Researcher: The surface this nanobody covers is a patch of strands and loops on the PUA-like domain of ribosomal RNA small subunit methyltransferase E from a Pelagibacterales bacterium.

Target: MSNIRLFFEKSLSLNLNSTLDKSQSHYLSKVMRINIGKSFSLFNQSGEWEAKVENIDKGIVEFLVIKKLRSANREKEIWLAFAPIN

Starting nanobody: QVQLVEYGGGSVQAGGYLRLSCVASGSTDSIFSMGWYRQAPGKERELVASITSSGRTNYADSVKGRFTISRDNAKNTVYLQMNSLKPEDTAVYYCAAHIRGYSGVEYWGQGTQVTVSS

The two are predicted to dock like this:
């Protein structure tokens, strides 16, 4: 409940290195003031993952997905034919 | 727009090696990271290895010590050196690129088959 949770529309997987968009980066870095090395959650129709902030550069948050927290529930699994979400 | 084309797939015997390459073209300056995914029949697609524009790498536990990802910036090409191949490495391997500053905007290659026989 106290963990920051952000929706991430595109594919998530363990070990993914990616970035947030400007809006989510601003929220995390300026509003929530998260620091490098801290964790937050990313979720979409395939589940929820823990991600670690690896860098914040020119206002963009760079992250590494370090752990899968939970799979999508049964309803989300029905919606997510893994391939069509690409 | 980014286009990705994979090369180097094929068939080898267990214990063998292959090197995959992924050539990126188009708006490549915006790429934050590139990676290799694989999908075997009946299994979920999994991230095998990734490399960021600054050179940081990450690997799935199943390939650590056997696979190496590397990048040639001058050629906009990412390589996957696959050593000590096992039959369970048989899959279609996909190159993917992730764009900086856009939450998960990604591009995918069409995939290349790797088959490892005993």
């Amino acid at each position: 409940m106290s963990n920051i949770r952000l929706f991430f529309e595109k594919s998530l997987s363990l070990n993914l290195n990616s970035t947030l968009d400007k809006s989510q980066s601003h929220y995390l870095s300026k509003v929530m003031r998260i620091n490098i090395g801290k964790s937050f959650s990313l979720f979409n129709q395939s589940g929820e993952w823990e991600a670690k902030v690896e860098n914040i550069d020119k206002g963009i948050v760079e992250f590494l997905v370090i752990k899968k927290l939970r799979s999508a529930n049964r309803e989300k699994e029905i919606w997510l034919a893994f391939a069509p979400i690409n | 727009q980014v286009q990705l084309v994979e090369y180097g797939g094929g068939s080898v015997q267990a214990g063998g090696y292959l090197r995959l390459s992924c050539v990126a073209s188009g708006s490549t300056d915006s790429i934050f990271s590139m990676g290799w995914y694989r999908q075997a029949p009946g299994k979920e697609r999994e991230l095998v290895a990734s490399i960021t524009s600054s050179g940081r790498t990450n690997y799935a536990d199943s390939v650590k010590g056997r696979f190496t990802i590397s990048r040639d910036n001058a050629k906009n090409t990412v390589y996957l050196q696959m050593n000590s191949l096992k039959p369970e490495d048989t899959a279609v391997y996909y190159c993917a690129a992730h764009i900086r500053g856009y939450s998960g905007v990604e591009y995918w290659g069409q995939g290349t088959q790797v088959t490892v026989s005993s």

Modeller: All structures and outcomes here are computed, with nothing measured experimentally. Numbering runs sequentially along each chain, without an antibody scheme.

Researcher: What about the binder edits H98→S/G101→Y in CDR3? H98 rests against target L16, and G101's backbone hydrogen-bonds to target T19.

Modeller: They are predicted to impair binding severely. S98 only grazes target N17 and S18, while Y101 keeps the backbone bond and reaches K22 and I60. Lost packing or a crowded loop could be responsible.

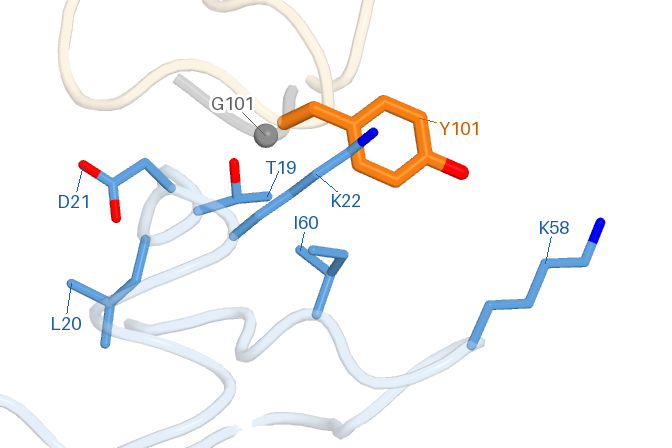
G101→Y near target T19, K22 and I60, with old side chains gray, new ones orange and target residues blue. Only one of the repeated predictions is pictured each time, with dashes for its possible hydrogen bonds; the text counts only contacts that most of the models share.

Researcher: And F32→I? This CDR1 ring lies across target N17, S18, T19 and E62.

Modeller: Predicted binding is greatly impaired, with no reliable placement of the binder. A branched side chain probably cannot cover that surface as a flat ring does.

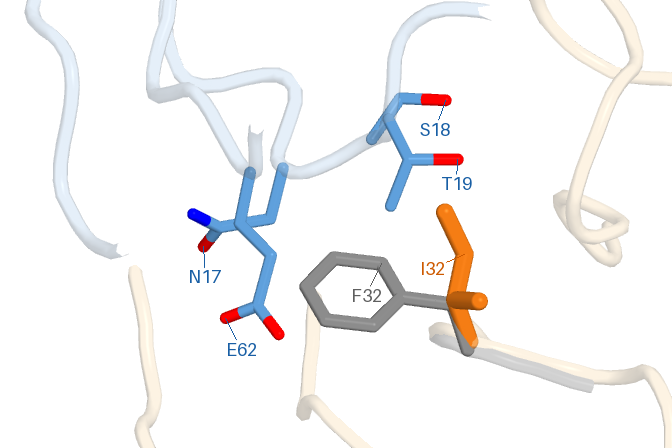
F32→I overlaid on the earlier pose, by target N17, S18, T19 and E62.

Researcher: In CDR2, T52 touches target N17 and S54 has no stable partner. What does T52→N/S54→R do?

Modeller: It is predicted to improve binding and becomes the best design so far. N52 hydrogen-bonds to N17, and R54 forms salt bridges with target D57 and E62. Charge pairing is a plausible cause, though the edits come together.

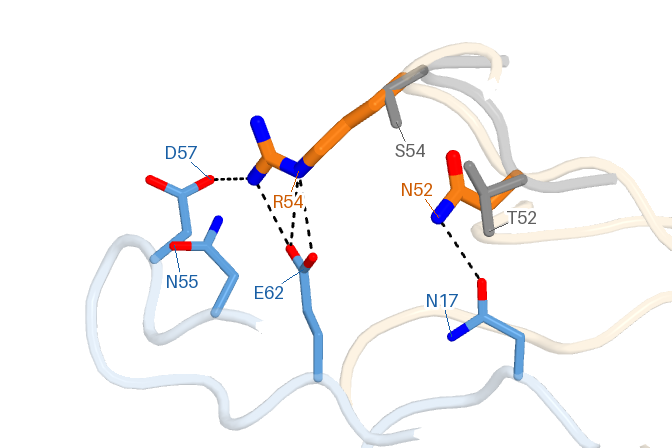
T52→N/S54→R with target N17, D57 and E62.

Researcher: Suppose F32→Q/N58→Y replaces the CDR1 ring and a CDR2 asparagine that skims target N15, N17 and L64.

Modeller: A large impairment of binding is predicted. Q32 hydrogen-bonds to target E62 but leaves N17 and S18, while Y58 meets N17 and L64. The binder's R54 and R100 each lose a salt bridge, suggesting disruption around the acidic patch.

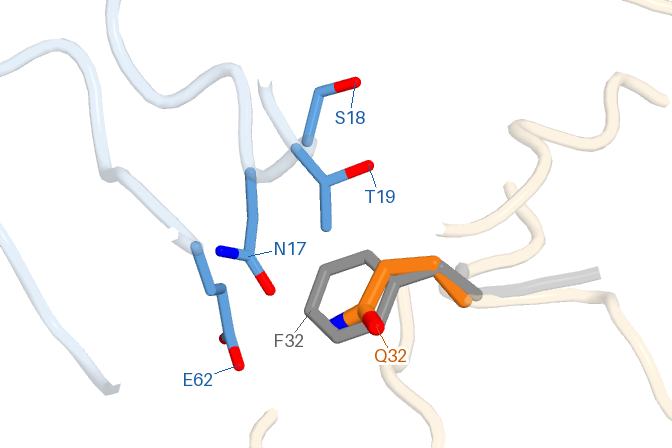
F32→Q beside target N17, S18, T19 and E62.

Researcher: How does G101→H/Y102→S fare? G101 bonds to target T19, and Y102 brushes T19, L20 and D21.

Modeller: This variant is predicted to impair binding. H101 keeps the bond and touches target I60, which the binder's R100 leaves; S102 just grazes D21. The histidine may be displacing its neighbour.

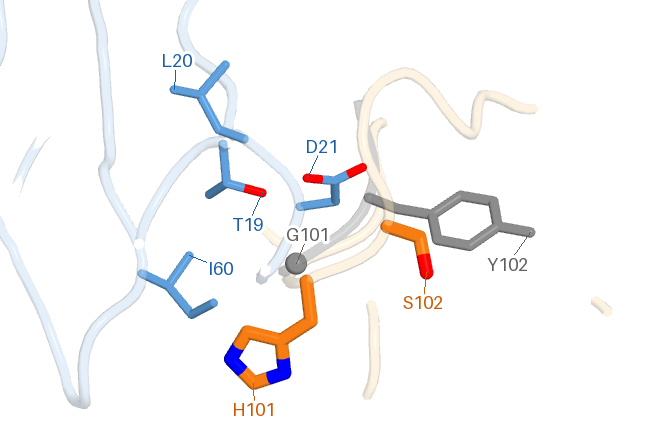
G101→H/Y102→S near target T19, D21 and I60.

Researcher: Consider S33→F in CDR1, where serine hydrogen-bonds to the backbone of target N17.

Modeller: Predicted binding improves, and the best design so far now includes F33. It settles against target L16, as does framework L47, while the binder's H98 and Y102 engage target K10. Burying the leucine probably outweighs the lost hydrogen bond.

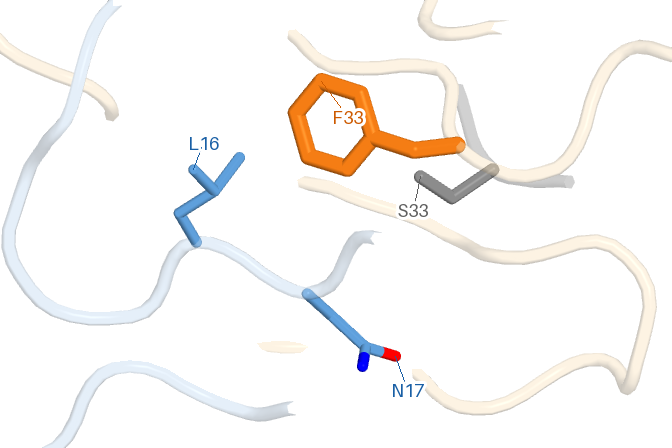
S33→F beside target L16 and N17.

Researcher: What of R54→Y/S103→F? R54 pairs with target D57 and E62; CDR3's S103 touches target F8 and hydrogen-bonds to K10 and D21.

Modeller: Together they are predicted to impair binding sharply. Y54 hydrogen-bonds to target E54, and F103 spreads over F8, E9, K10, L20 and D21. That seemingly cannot compensate for losing the old polar contacts and the packing against L16.

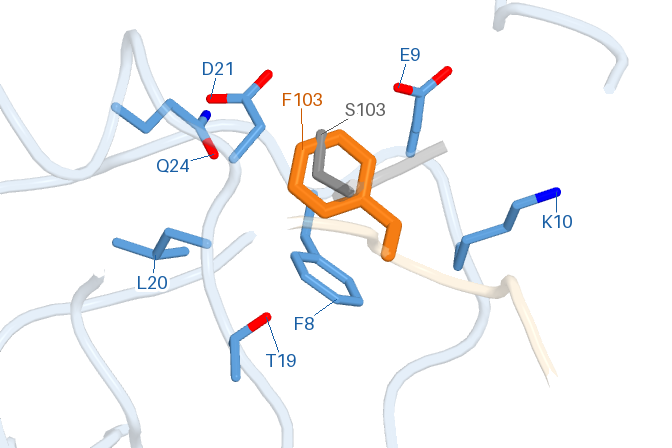
S103→F among target F8, E9, K10, L20 and D21.

Researcher: And R54→L/G104→R, changing that same arginine and a CDR3 glycine that brushes target E9 and K10?

Modeller: The prediction is heavily impaired binding, without a dependable pose. Leucine cannot form salt bridges, and arginine may fit poorly beside K10; either could matter.

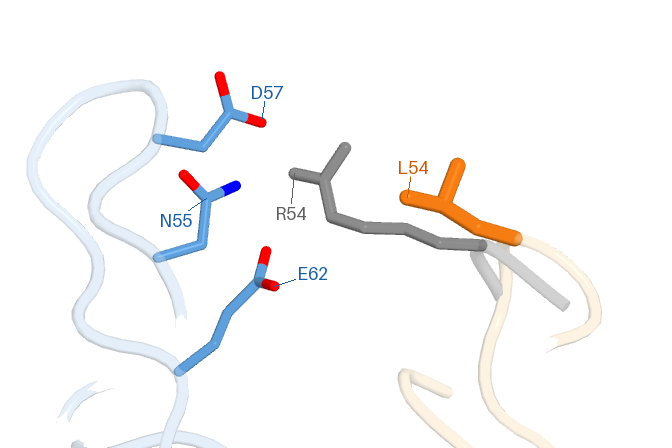
R54→L overlaid on the earlier pose, near target D57 and E62.

Researcher: What does G101→H do alone, at the backbone contact with target T19?

Modeller: It is predicted to impair binding. The bond survives and histidine adds target K22 and I60, so the contacts don't explain it. Perhaps the loop needs glycine's backbone freedom.

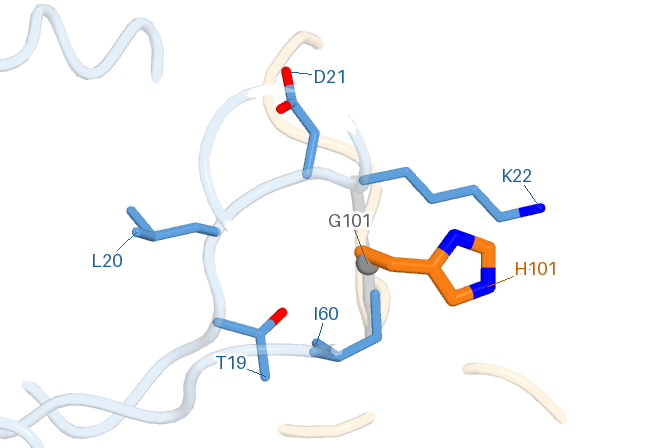
G101→H near target T19, K22 and I60.

Researcher: Take I99→V/Y102→F in CDR3. I99 skims target K10 and T19, and Y102's backbone bonds to K10.

Modeller: Predicted binding is essentially unchanged, and neither edit is kept. Both new residues bond to K10 through their backbones, which suggests the trimmed groups contribute little.

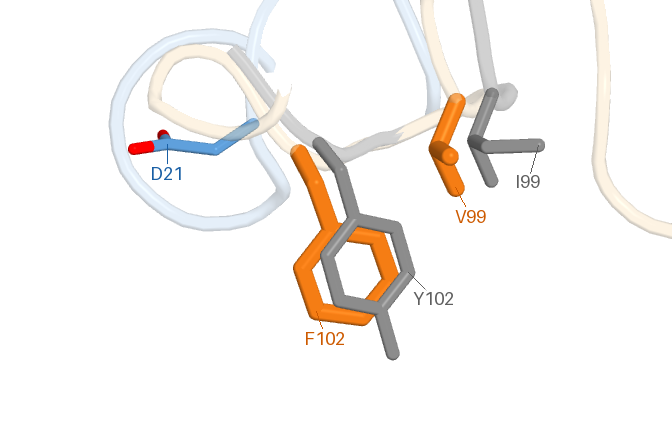
I99→V/Y102→F with target D21.

Researcher: How about G101→L, again at the bond to target T19?

Modeller: Leucine is predicted to impair binding. It touches target I60, but the T19 bond passes to the binder's R100, while Y102 loses its bond to target K10 and S103 leaves D21. A bulky side chain apparently reshapes this loop.

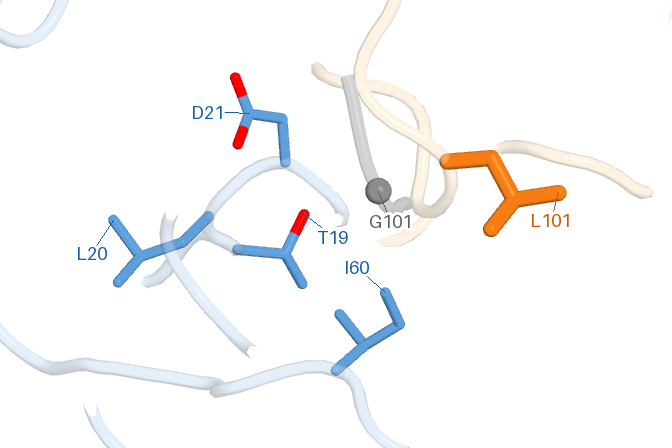
G101→L near target T19, D21 and I60.

Researcher: CDR3's E106 lies against target K10 and hydrogen-bonds to S11's side chain and backbone. What happens with E106→Y?

Modeller: Binding is predicted to be drastically impaired, and the binder's position becomes uncertain. Tyrosine probably cannot reproduce a carboxylate's hydrogen bonds or its attraction to lysine.

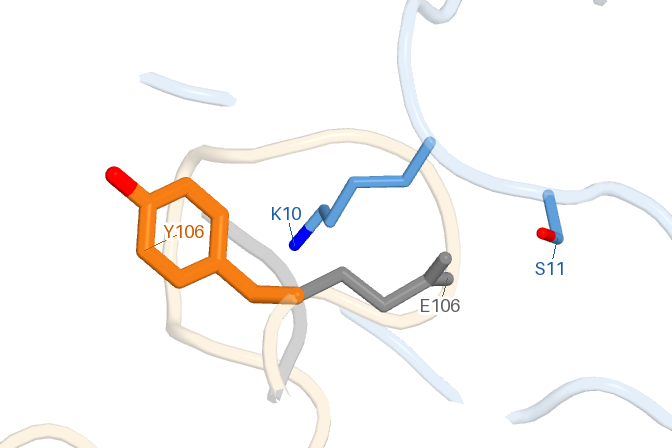
E106→Y overlaid on the earlier pose, by target K10 and S11.

Researcher: And F32→N/S103→A? The ring covers target N17 to T19 and E62, while the serine contacts F8, K10 and D21.

Modeller: The pair is predicted to impair binding greatly, leaving no trustworthy pose. It removes both a broad ring and a hydroxyl, so the cost cannot be assigned to either.

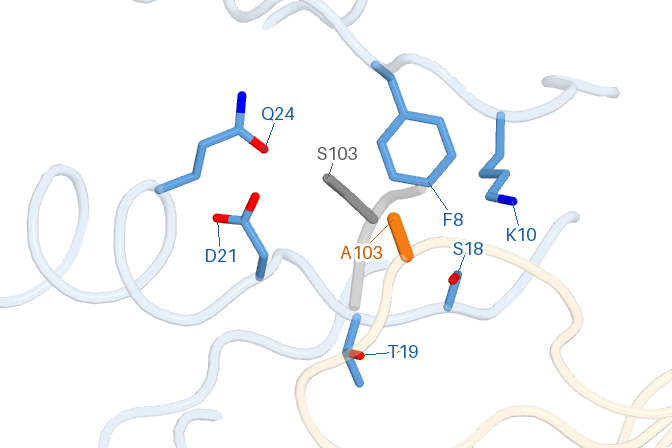
S103→A near target F8, K10 and D21.

Researcher: With F32→K/I99→K, lysines replace that ring and the light touch on target K10 and T19. What follows?

Modeller: A major impairment of binding is predicted, with placement unresolved. Any attraction to target E62 seems insufficient to replace the ring, and K99 might repel K10.

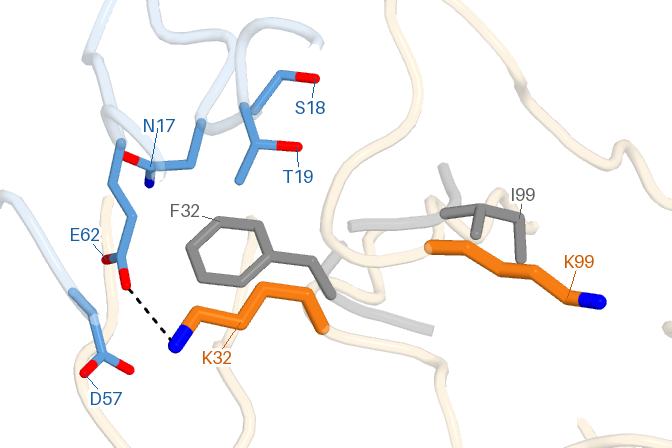
F32→K/I99→K with target N17, S18, T19, D57 and E62.

Researcher: What about F32→L/F33→L, exchanging the rings over target N17 to T19 and L16?

Modeller: Predicted binding is strongly impaired. The binder shifts, moving L32 onto target T19, D57 and I60 and L33 onto N17 to T19, and R54 loses its salt bridges. Hydrophobicity alone seems insufficient to hold the alignment.

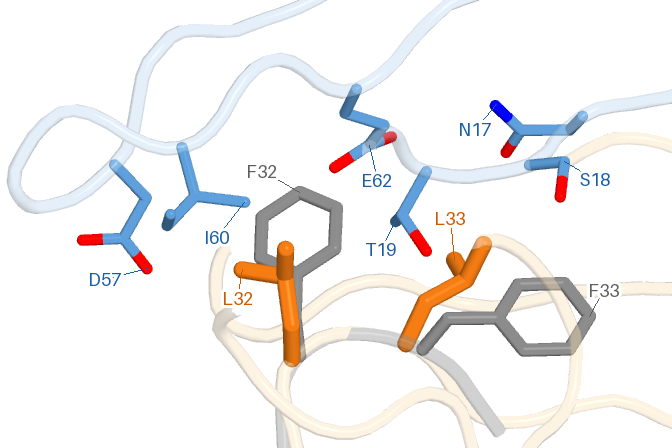
F32→L/F33→L with the old binder overlaid on the new pose, near target N17, T19, D57 and I60.

Researcher: Consider N52→T/R100→Y. N52 hydrogen-bonds to target N17; CDR3's R100 pairs with target D57 and E62 and touches I60.

Modeller: Little change in binding is predicted, and the variant is set aside. T52 rests on N17, while Y100 covers target T19, I60 and E62 and keeps a bond to D57's backbone. Packing may offset the lost salt bridges.

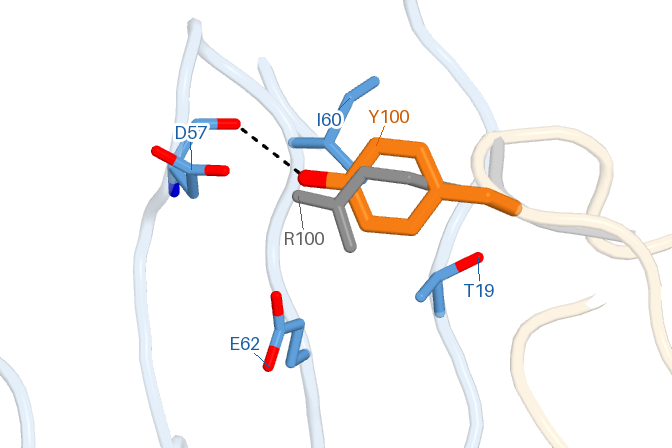
R100→Y among target T19, D57, I60 and E62.

Researcher: And N52→T/Y102→D, altering the N17 contact and the residue whose backbone bonds to target K10?

Modeller: This is predicted to improve binding, so both edits enter the best design so far. T52 touches N17, D102 keeps the backbone bond, and framework L47 reaches target S13. Aspartate may suit the nearby lysine, but no salt bridge appears and neither edit is isolated.

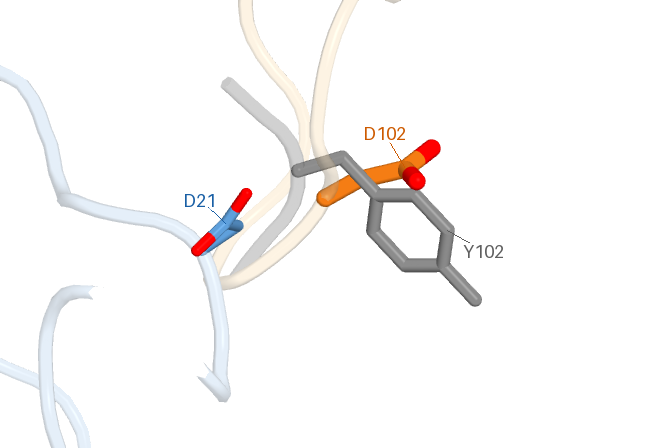
Y102→D near target D21.

Researcher: In CDR2, R56 forms a salt bridge with target E54. What does R56→K do?

Modeller: It leaves predicted binding about level, so R56 stays. Lysine makes the same bridge, suggesting either positive side chain serves.

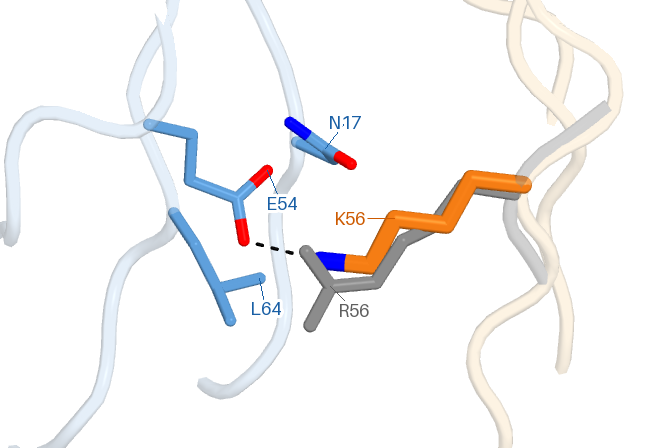
R56→K near target N17, E54 and L64.

Researcher: What about F32→Y, where the ring now lies on target S18, T19 and E62?

Modeller: Binding is predicted to remain much the same, and F32 stays. Tyrosine preserves the packing and adds a hydrogen bond to E62, whose benefit may be cancelled by displacing water.

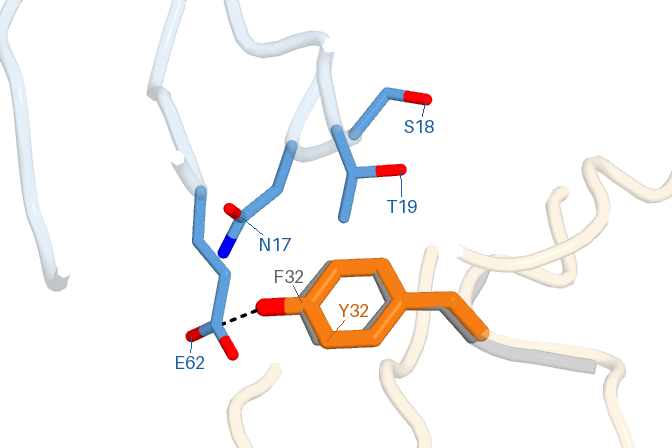
F32→Y beside target S18, T19 and E62.

Researcher: Which design is best overall?

Modeller: It carries S33→F/S54→R/Y102→D, with position 52 back at threonine. Its modelled interface is confident, and it is predicted to bind far better than the start.

Final nanobody: QVQLVEYGGGSVQAGGYLRLSCVASGSTDSIFFMGWYRQAPGKERELVASITSRGRTNYADSVKGRFTISRDNAKNTVYLQMNSLKPEDTAVYYCAAHIRGDSGVEYWGQGTQVTVSS

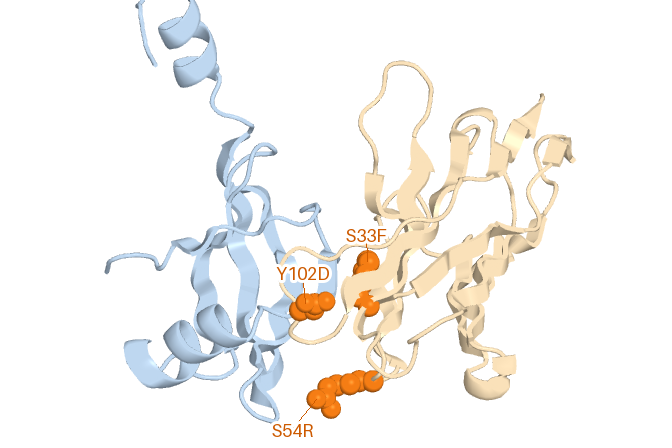
The final complex, with the target pale blue, the binder pale orange and side chains differing from the start as orange spheres.

Researcher: What does this target want from a binder?

Modeller: The predictions favor aromatic rings in CDR1: phenylalanine or tyrosine at 32 over target S18 and T19, and phenylalanine at 33 against L16. They favor positive CDR2 side chains facing the acids, with R54 toward target D57 and E62, and arginine or lysine at 56 toward target E54. In CDR3, they favor glycine at 101 beside target T19 and glutamate at 106 for K10 and S11. The binder's positions 52, 99, 100 and 102 appear more tolerant.

They argue against non-aromatic residues at 32, bulk at 101 and tyrosine at 106. Replacing the binder's R54, H98 or S103 also looks risky, although those losses appear only alongside other edits.